The nanobody covered a patch of its target made up of one face of a helix, the exposed edge of a neighbouring β-strand and the loops around them. The target was an ATP-binding protein from Actinokineospora, or possibly one domain of it.

Target sequence: MIEWAVFTARVPVRVEQLASIRARVRGWMADCAITHHARHDVVWAASEALSSAIDHLRGRPGSTGSEATLTLHVDPDVVVLTATDHFAWTDPGPAAVDGLRVIGEVTDRVTLTTDPDTRVSTLVAVFPR

Starting nanobody: QVQLVESGGGSVQPGESLRLSCQASGRTLSAYNMAWYRQAPGKQRELVARIYTDGSTKYGDSAWGRFTISRDNTRNTVYLQMTSLNVEDTAVYYCNGLMIIDERLHISIEYWGRGTQVTVSS

Folding the sequences together gives this model.
Amino acid sequence: MIEWAVFTARVPVRVEQLASIRARVRGWMADCAITHHARHDVVWAASEALSSAIDHLRGRPGSTGSEATLTLHVDPDVVVLTATDHFAWTDPGPAAVDGLRVIGEVTDRVTLTTDPDTRVSTLVAVFPR
Amino acid sequence: QVQLVESGGGSVQPGESLRLSCQASGRTLSAYNMAWYRQAPGKQRELVARIYTDGSTKYGDSAWGRFTISRDNTRNTVYLQMTSLNVEDTAVYYCNGLMIIDERLHISIEYWGRGTQVTVSS
């Protein structure tokens, strides 16, 4: 057994998807019988990651139709949220930084990395055991 | 958009020196912990040198005593002065920037350059 459970969703970076992604994560956790103590925080962190991406892309040229990939990895030792979008960050604005702090309040750490060649940005959030 | 661009790589002979430069655009470097990493063929990327926002430095084992990291905030540039180069220093050298958003919450933003090739051969 290499992993316990993995969720992956490609989601349009739009406000209409926030409630949908919460429902999808919640349903997946129920289907997998995931009972991790932070599971409700994971649901909200997933929507906050998408909300942060929405704020980051707001008003930027060429951002229409952008999608994000949300991945949750659950094993006995860790719960990890990864959010990847295809729009390179320059610097996050105040709203995007606020979103990272919201996620940080329910996680052990948050790192945002941008690949200079592909311009893919990846958020990794690690939840407490 | 923060972009890190390395320059100064090239081919040199053993014993020679090179100076690498990493220039940032989009933001000033004074808010960032800056570092040089390198990756030789078939090896994992390793830390060469780091310079913190307070000016303190840390060096990887392979760089100790031979390499010097420095920064010039007025030029928005970080340097790696390399001396006494040998064949084992052949690698792609990457500039890295790390901005600590919140130390209590362990939130950070990390930027990578595309790298510059250094080749040491006789």
């Amino acid at each position: 057994m290499i992993e316990w459970a993995v969720f992956t969703a490609r989601v349009p970076v739009r406000v209409e998807q926030l409630a949908s992604i919460r429902a999808r994560v919640r349903g997946w956790m129920a289907d997998c019988a995931i009972t991790h103590h932070a599971r409700h925080d994971v649901v909200w962190a997933a929507s906050e990651a998408l909300s942060s991406a929405i704020d980051h892309l707001r008003g930027r040229p060429g951002s229409t139709g952008s999608e994000a990939t949300l991945t949750l990895h659950v094993d006995p030792d860790v719960v990890v949220l990864t959010a990847t979008d295809h729009f390179a960050w320059t610097d996050p604005g105040p709203a995007a930084v606020d979103g990272l702090r919201v996620i940080g309040e329910v996680t052990d750490r948050v790192t945002l990395t941008t690949d200079p060649d592909t311009r893919v940005s990846t958020l990794v959030a690690v939840f407490p055991r | 958009q923060v972009q890190l661009v390395e320059s100064g790589g090239g081919s040199v002979q053993p014993g020679e020196s090179l100076r690498l430069s990493c220039q940032a655009s989009g933001r000033t470097l004074s808010a960032y912990n800056m570092a040089w990493y390198r990756q030789a063929p078939g090896k994992q990327r390793e830390l060469v040198a780091r310079i913190y926002t307070d000016g303190s430095t840390k060096y990887g084992d392979s760089a100790w005593g031979r390499f010097t990291i420095s920064r010039d905030n007025t030029r928005n540039t970080v340097y790696l002065q390399m001396t006494s180069l040998n064949v084992e220093d052949t690698a792609v050298y990457y500039c890295n920037g790390l901005m600590i958003i919140d130390e209590r919450l362990h939130i950070s933003i990390e930027y990578w350059g595309r790298g510059t090739q250094v080749t040491v051969s006789s």

All structures and effects described here were computed, with each design judged at its predicted interface, and none was measured. Residues are numbered sequentially along each chain, not by an antibody scheme, and belong to the nanobody unless marked as the target's.

In the starting design, which served as the first lead, CDR3 made most of the contacts. The backbone of His106, Ser108 and Glu110 hydrogen-bonded to the target strand at Val110 and Leu112, while Leu105 and Ile107 lay against the target helix. Arg27, Asp102, Arg104 and Arg114 formed salt bridges with target Asp91, Arg101, Glu105 and Asp117, respectively.

Ile107Leu was predicted to be neutral. Isoleucine had touched target Leu100, Arg101, Gly104 and Val110, and leucine kept only Leu100 and Val110. This suggested that the hydrophobic pair was the part that mattered. The lead kept isoleucine.

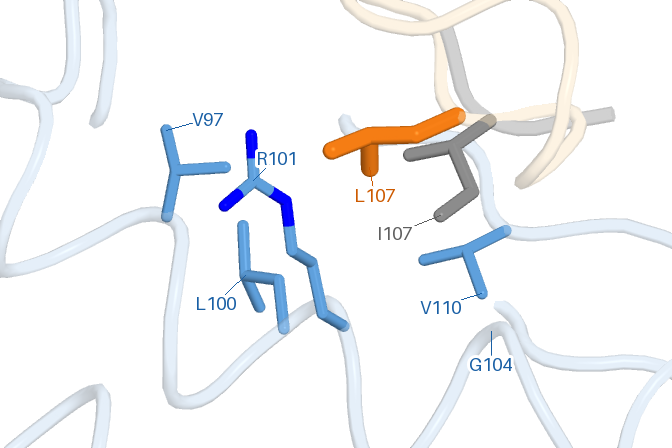
Ile107Leu beside target Leu100, Arg101, Gly104 and Val110, with the old side chain gray, the new one orange and target residues blue. Throughout, dashed lines are the polar contacts of just the one model drawn; only those that persist from model to model count as bonds in the text.

Glu110Leu was also expected to make no real difference and was not kept. Leucine gave up the hydrogen bond to target Thr113 but preserved the backbone pairing with target Leu112, so the side-chain bond appeared dispensable.

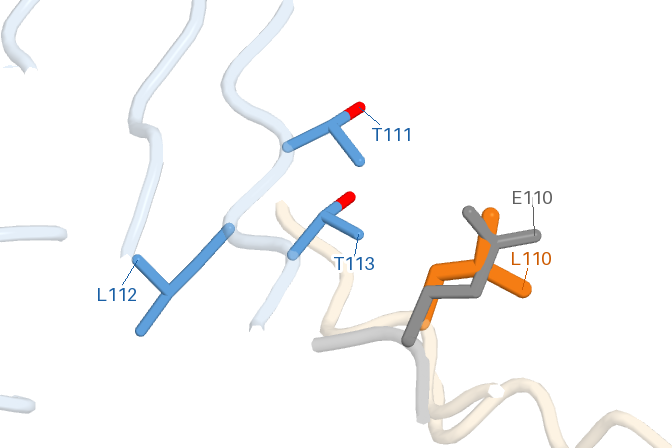
Glu110Leu with target Thr111, Leu112 and Thr113.

Ser108Tyr was predicted to be beneficial and became the current lead. The backbone bonds to target Val110 and Leu112 remained, and the tyrosine added packing against target Arg109. An aromatic ring offers a broad face for a long arginine side chain to rest on, which plausibly explained the gain.

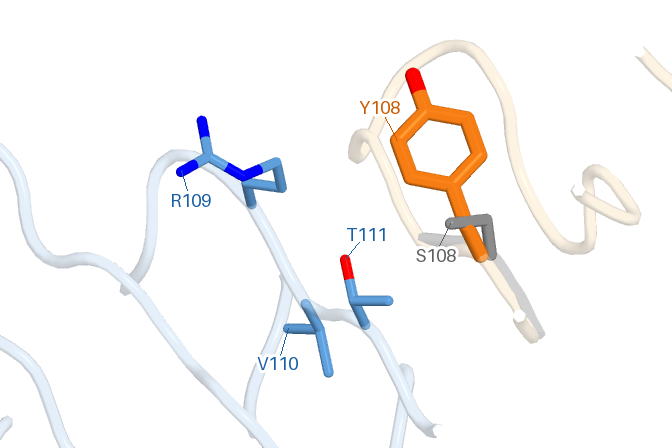
Ser108Tyr with target Arg109, Val110 and Thr111.

The mutant Asp102Glu + Tyr111Leu was expected to be a weaker binder than the current lead. The longer glutamate only grazed target Arg101, where aspartate had formed a salt bridge. Leu111 still touched target Thr90 but had no hydroxyl to bond to its backbone. Leu105 also lost contact with target Arg101, and the cost could not be assigned to one mutation.

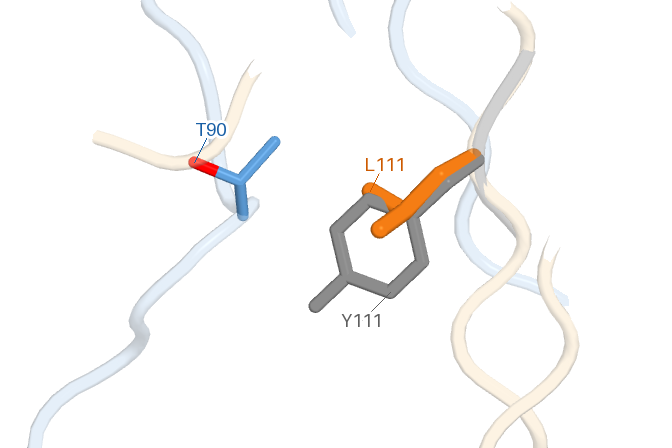
Tyr111Leu next to target Thr90.

For Glu110Ile + Tyr111Phe, the predicted effect was neutral, and the lead stood. Ile110 traded its contacts with target Thr113 for packing on target Thr111, and Phe111 stayed against target Thr90 without the hydrogen bond. Tyr108 left target Arg109, while Val2 and Arg27 gained contacts with target Thr90 and Asp91. Those gains may have offset the losses.

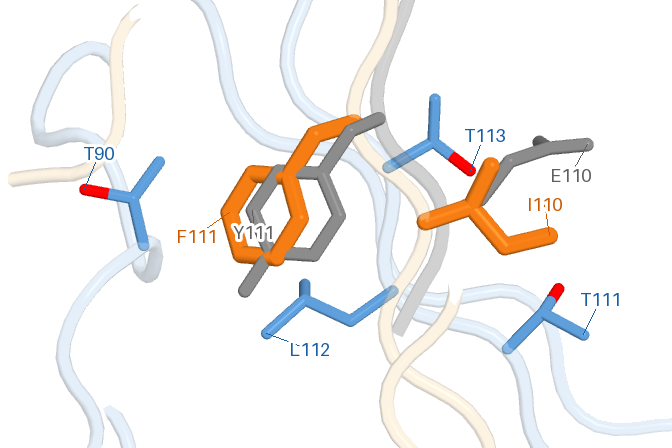
Glu110Ile + Tyr111Phe with target Thr90, Thr111, Leu112 and Thr113.

Asp102Phe + Leu105Asn was predicted to be strongly deleterious. The complex could not be modelled with confidence, so the new contacts were unknown. The pair removed both the charge facing target Arg101 and the leucine covering target Arg101, Gly104 and Glu105.

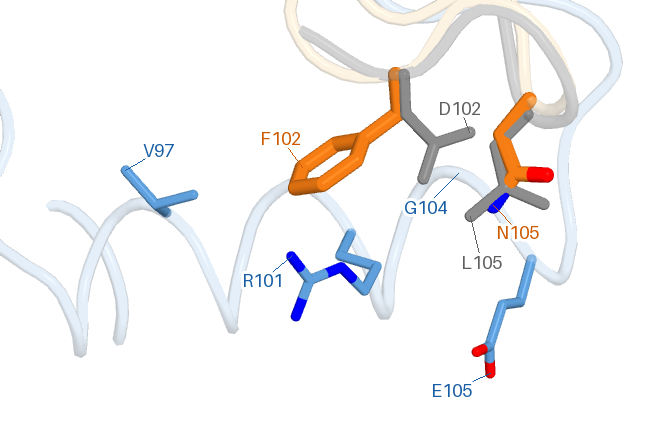
Asp102Phe + Leu105Asn near target Val97, Arg101, Gly104 and Glu105.

A far weaker binder was likewise expected from Asp102Arg + Leu105His, again with no reliable placement on the target. Arginine may have been repelled by target Arg101, and the polar histidine may have suited the helix face less well than leucine.

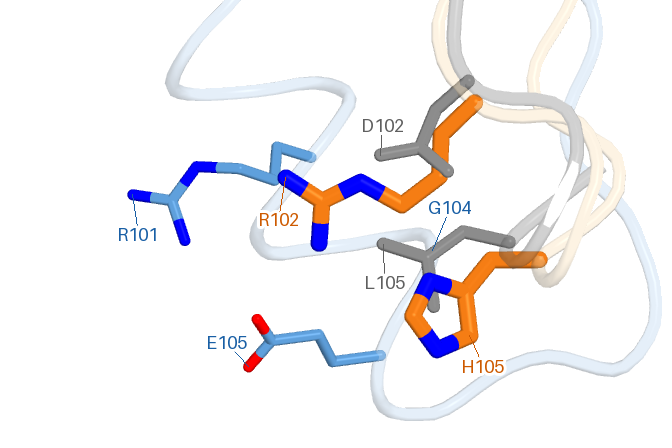
Asp102Arg + Leu105His near target Arg101, Gly104 and Glu105.

Leu105Pro + Tyr111Lys was predicted to be highly deleterious, and its binding mode was uncertain. Proline could have distorted the backbone just before the paired strand, while lysine replaced the ring on target Thr90 with a flexible, charged chain. Either could have been responsible.

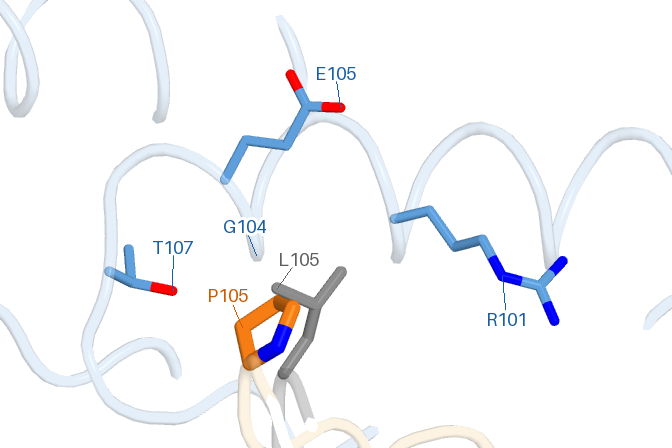
Leu105Pro near target Arg101, Gly104, Glu105 and Thr107.

His106Gly + Ile107Val was expected to be a stronger binder and took over as the current lead. Glycine gave up packing on target Arg109 but kept the backbone bond to target Val110, and valine retained the contacts with target Leu100 and Val110. Ile101 now reached target Arg101, and Ile109 reached target Leu100, while the salt bridges of Arg27, Asp102 and Arg104 disappeared. The smaller side chains may together have let CDR3 settle more snugly on the helix, outweighing the lost ion pairs.

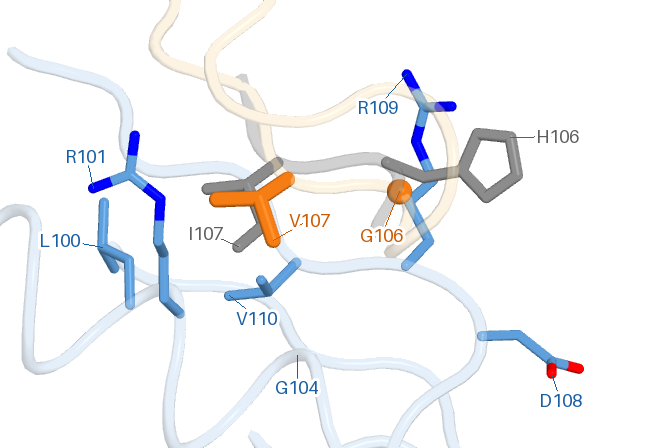
His106Gly + Ile107Val with target Leu100, Arg101, Gly104, Asp108, Arg109 and Val110.

On this lead, Glu110Phe was predicted to be strongly deleterious. Phenylalanine kept the backbone bond to target Leu112 and moved from target Thr113 to Thr111, much as isoleucine had done without penalty. The contacts did not explain the drop, though the bulkier ring or the changed background may have mattered.

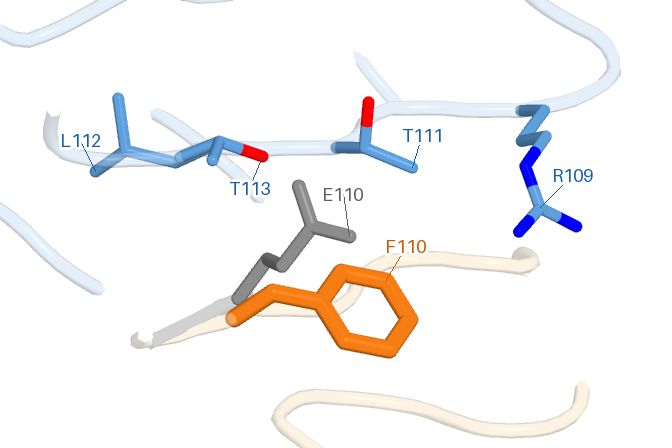
Glu110Phe with target Arg109, Thr111, Leu112 and Thr113.

Val107Thr + Tyr108Ser was expected to be a much weaker binder, and no trustworthy complex emerged. Threonine put a hydroxyl where valine had met target Leu100 and Val110, and serine removed the ring from target Arg109. Since the starting design had docked with Ser108, polarity at 107 was a plausible contributor, though it was not tested alone.

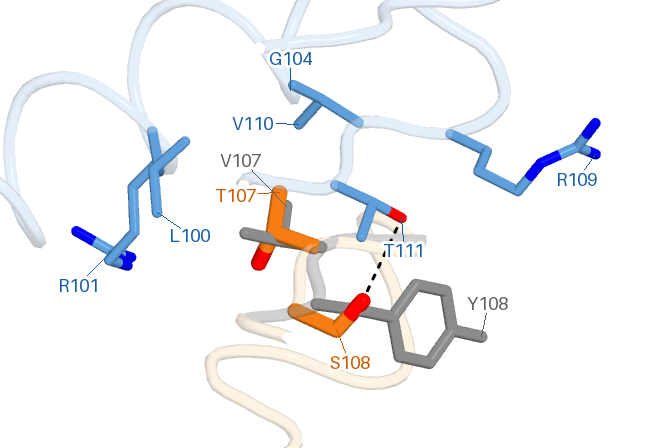
Val107Thr + Tyr108Ser near target Leu100, Arg101, Gly104, Arg109, Val110 and Thr111.

The prediction for Tyr108Leu + Ile109Phe was also strongly deleterious. Leu108 kept the backbone pairing but missed target Arg109. Phe109 spread from target Leu100 onto Pro92 and Leu112, and the Asp102 and Arg104 salt bridges returned as Ile101 left target Arg101. The larger residue at 109 may have shifted the loop, and the added contacts did not compensate.

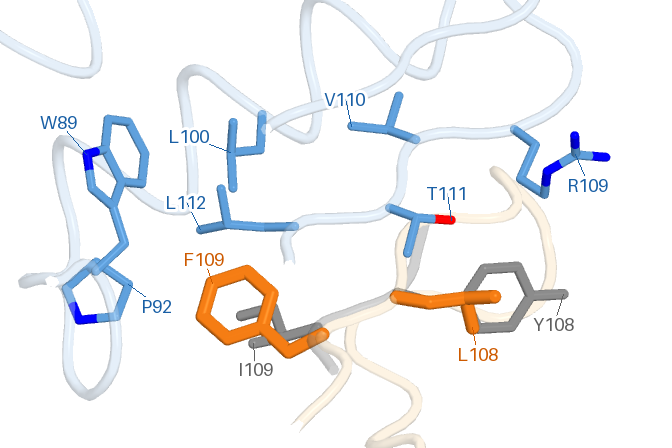
Tyr108Leu + Ile109Phe with target Trp89, Pro92, Leu100, Arg109, Val110, Thr111 and Leu112.

Ile101Thr + Leu105Val gave what was expected to be a far weaker binder. Thr101 merely brushed target Val97 and Arg101, where isoleucine had packed on the arginine. Val105 still covered target Gly104 and Glu105, but Val107 lost target Val110. The Arg27, Asp102 and Arg104 salt bridges all re-formed, again suggesting that they could not replace close nonpolar packing.

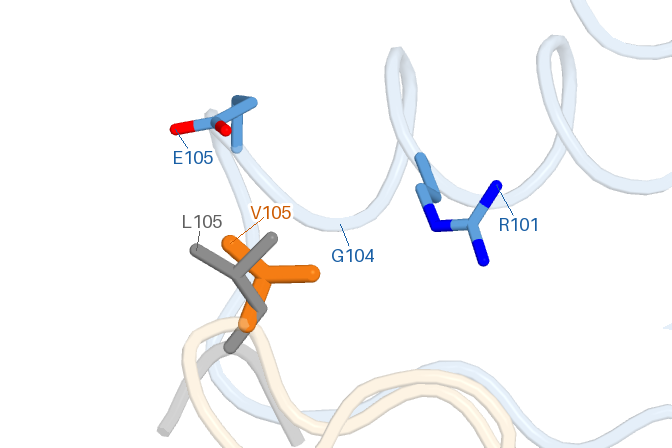
Leu105Val with target Arg101, Gly104 and Glu105.

Tyr32Phe + Met99Leu was predicted to be beneficial and became the current lead. Neither position, in CDR1 and CDR3 respectively, touched the target consistently before or after, so contacts did not account for the gain. An indirect effect on loop shape was possible.

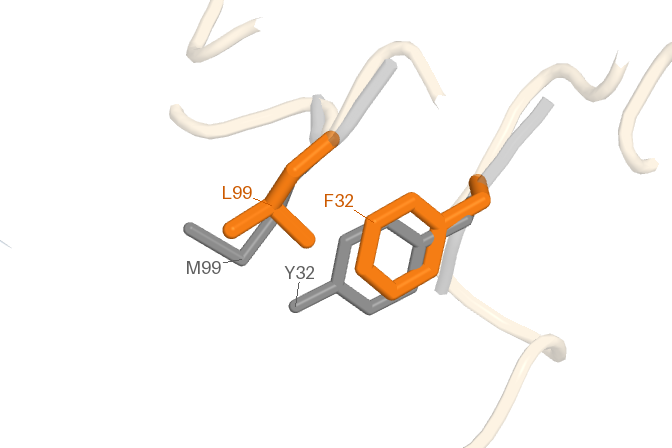
Tyr32Phe + Met99Leu, with no target residue near enough to be drawn.

Gly106Ala + Tyr108Trp was expected to be a weaker binder. Both positions kept their backbone bonds, tryptophan packed on target Arg109 as tyrosine had, and alanine added its own contact with that arginine. No lost contact explained the result, although two larger side chains may have crowded this spot.

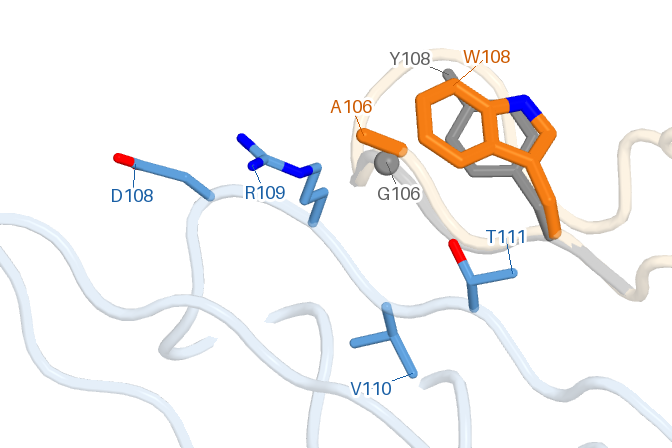
Gly106Ala + Tyr108Trp with target Asp108, Arg109, Val110 and Thr111.

Leu105Ile + Ile109Lys was predicted to be severely deleterious. Ile105 matched leucine's contacts with target Arg101, Gly104 and Glu105. Lys109 left target Leu100, lying instead along target Leu112 and hydrogen-bonding to target Thr114, and the Asp102 salt bridge returned. Placing a charge at this hydrophobic site seemed the likelier cause, though the mutations were not separated.

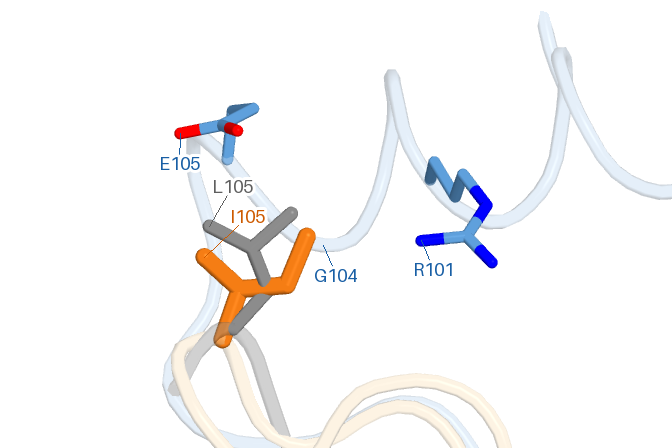
Leu105Ile with target Arg101, Gly104 and Glu105.

The best design overall carried Tyr32Phe + Met99Leu + His106Gly + Ile107Val + Ser108Tyr. It was expected to be a much stronger binder than the start, and its interface was modelled with confidence.

Final nanobody: QVQLVESGGGSVQPGESLRLSCQASGRTLSAFNMAWYRQAPGKQRELVARIYTDGSTKYGDSAWGRFTISRDNTRNTVYLQMTSLNVEDTAVYYCNGLLIIDERLGVYIEYWGRGTQVTVSS

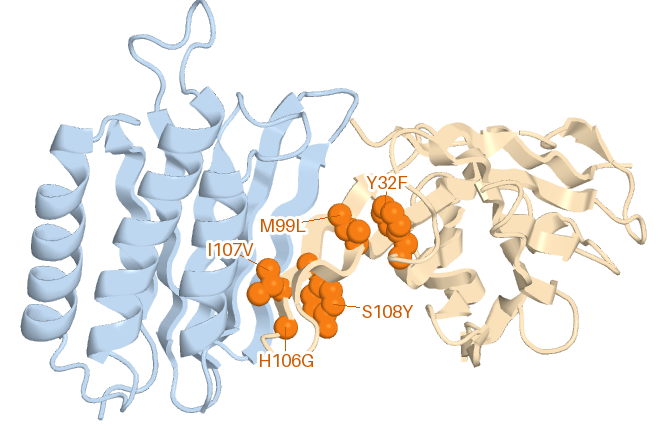
The final complex, with the target pale blue, the nanobody pale orange and the side chains that differ from the start as orange spheres.

The predictions favored a CDR3 that paired with target Val110 and Leu112 through the backbone of positions 106, 108 and 110. Between those positions, they favored aliphatic residues facing target Leu100, with valine at 107 and isoleucine at 109. Ile101 and Leu105 covered the target helix around Arg101, and tyrosine at 108 suited target Arg109. Glycine did well at 106 in combination with Val107, while 110 accepted glutamate or, in an earlier lead, an aliphatic residue. At the edge, framework Trp112 and Arg114 met target Pro116 and Asp117.

The predictions argued against phenylalanine at 110. With less certainty, since these came in pairs, they also disfavored polar residues at 101, 105 or 107, proline at 105, lysine or phenylalanine at 109, and added bulk at 106 and 108. Salt bridges to target Asp91, Arg101 and Glu105 did not appear worth pursuing at the expense of nonpolar packing on the helix.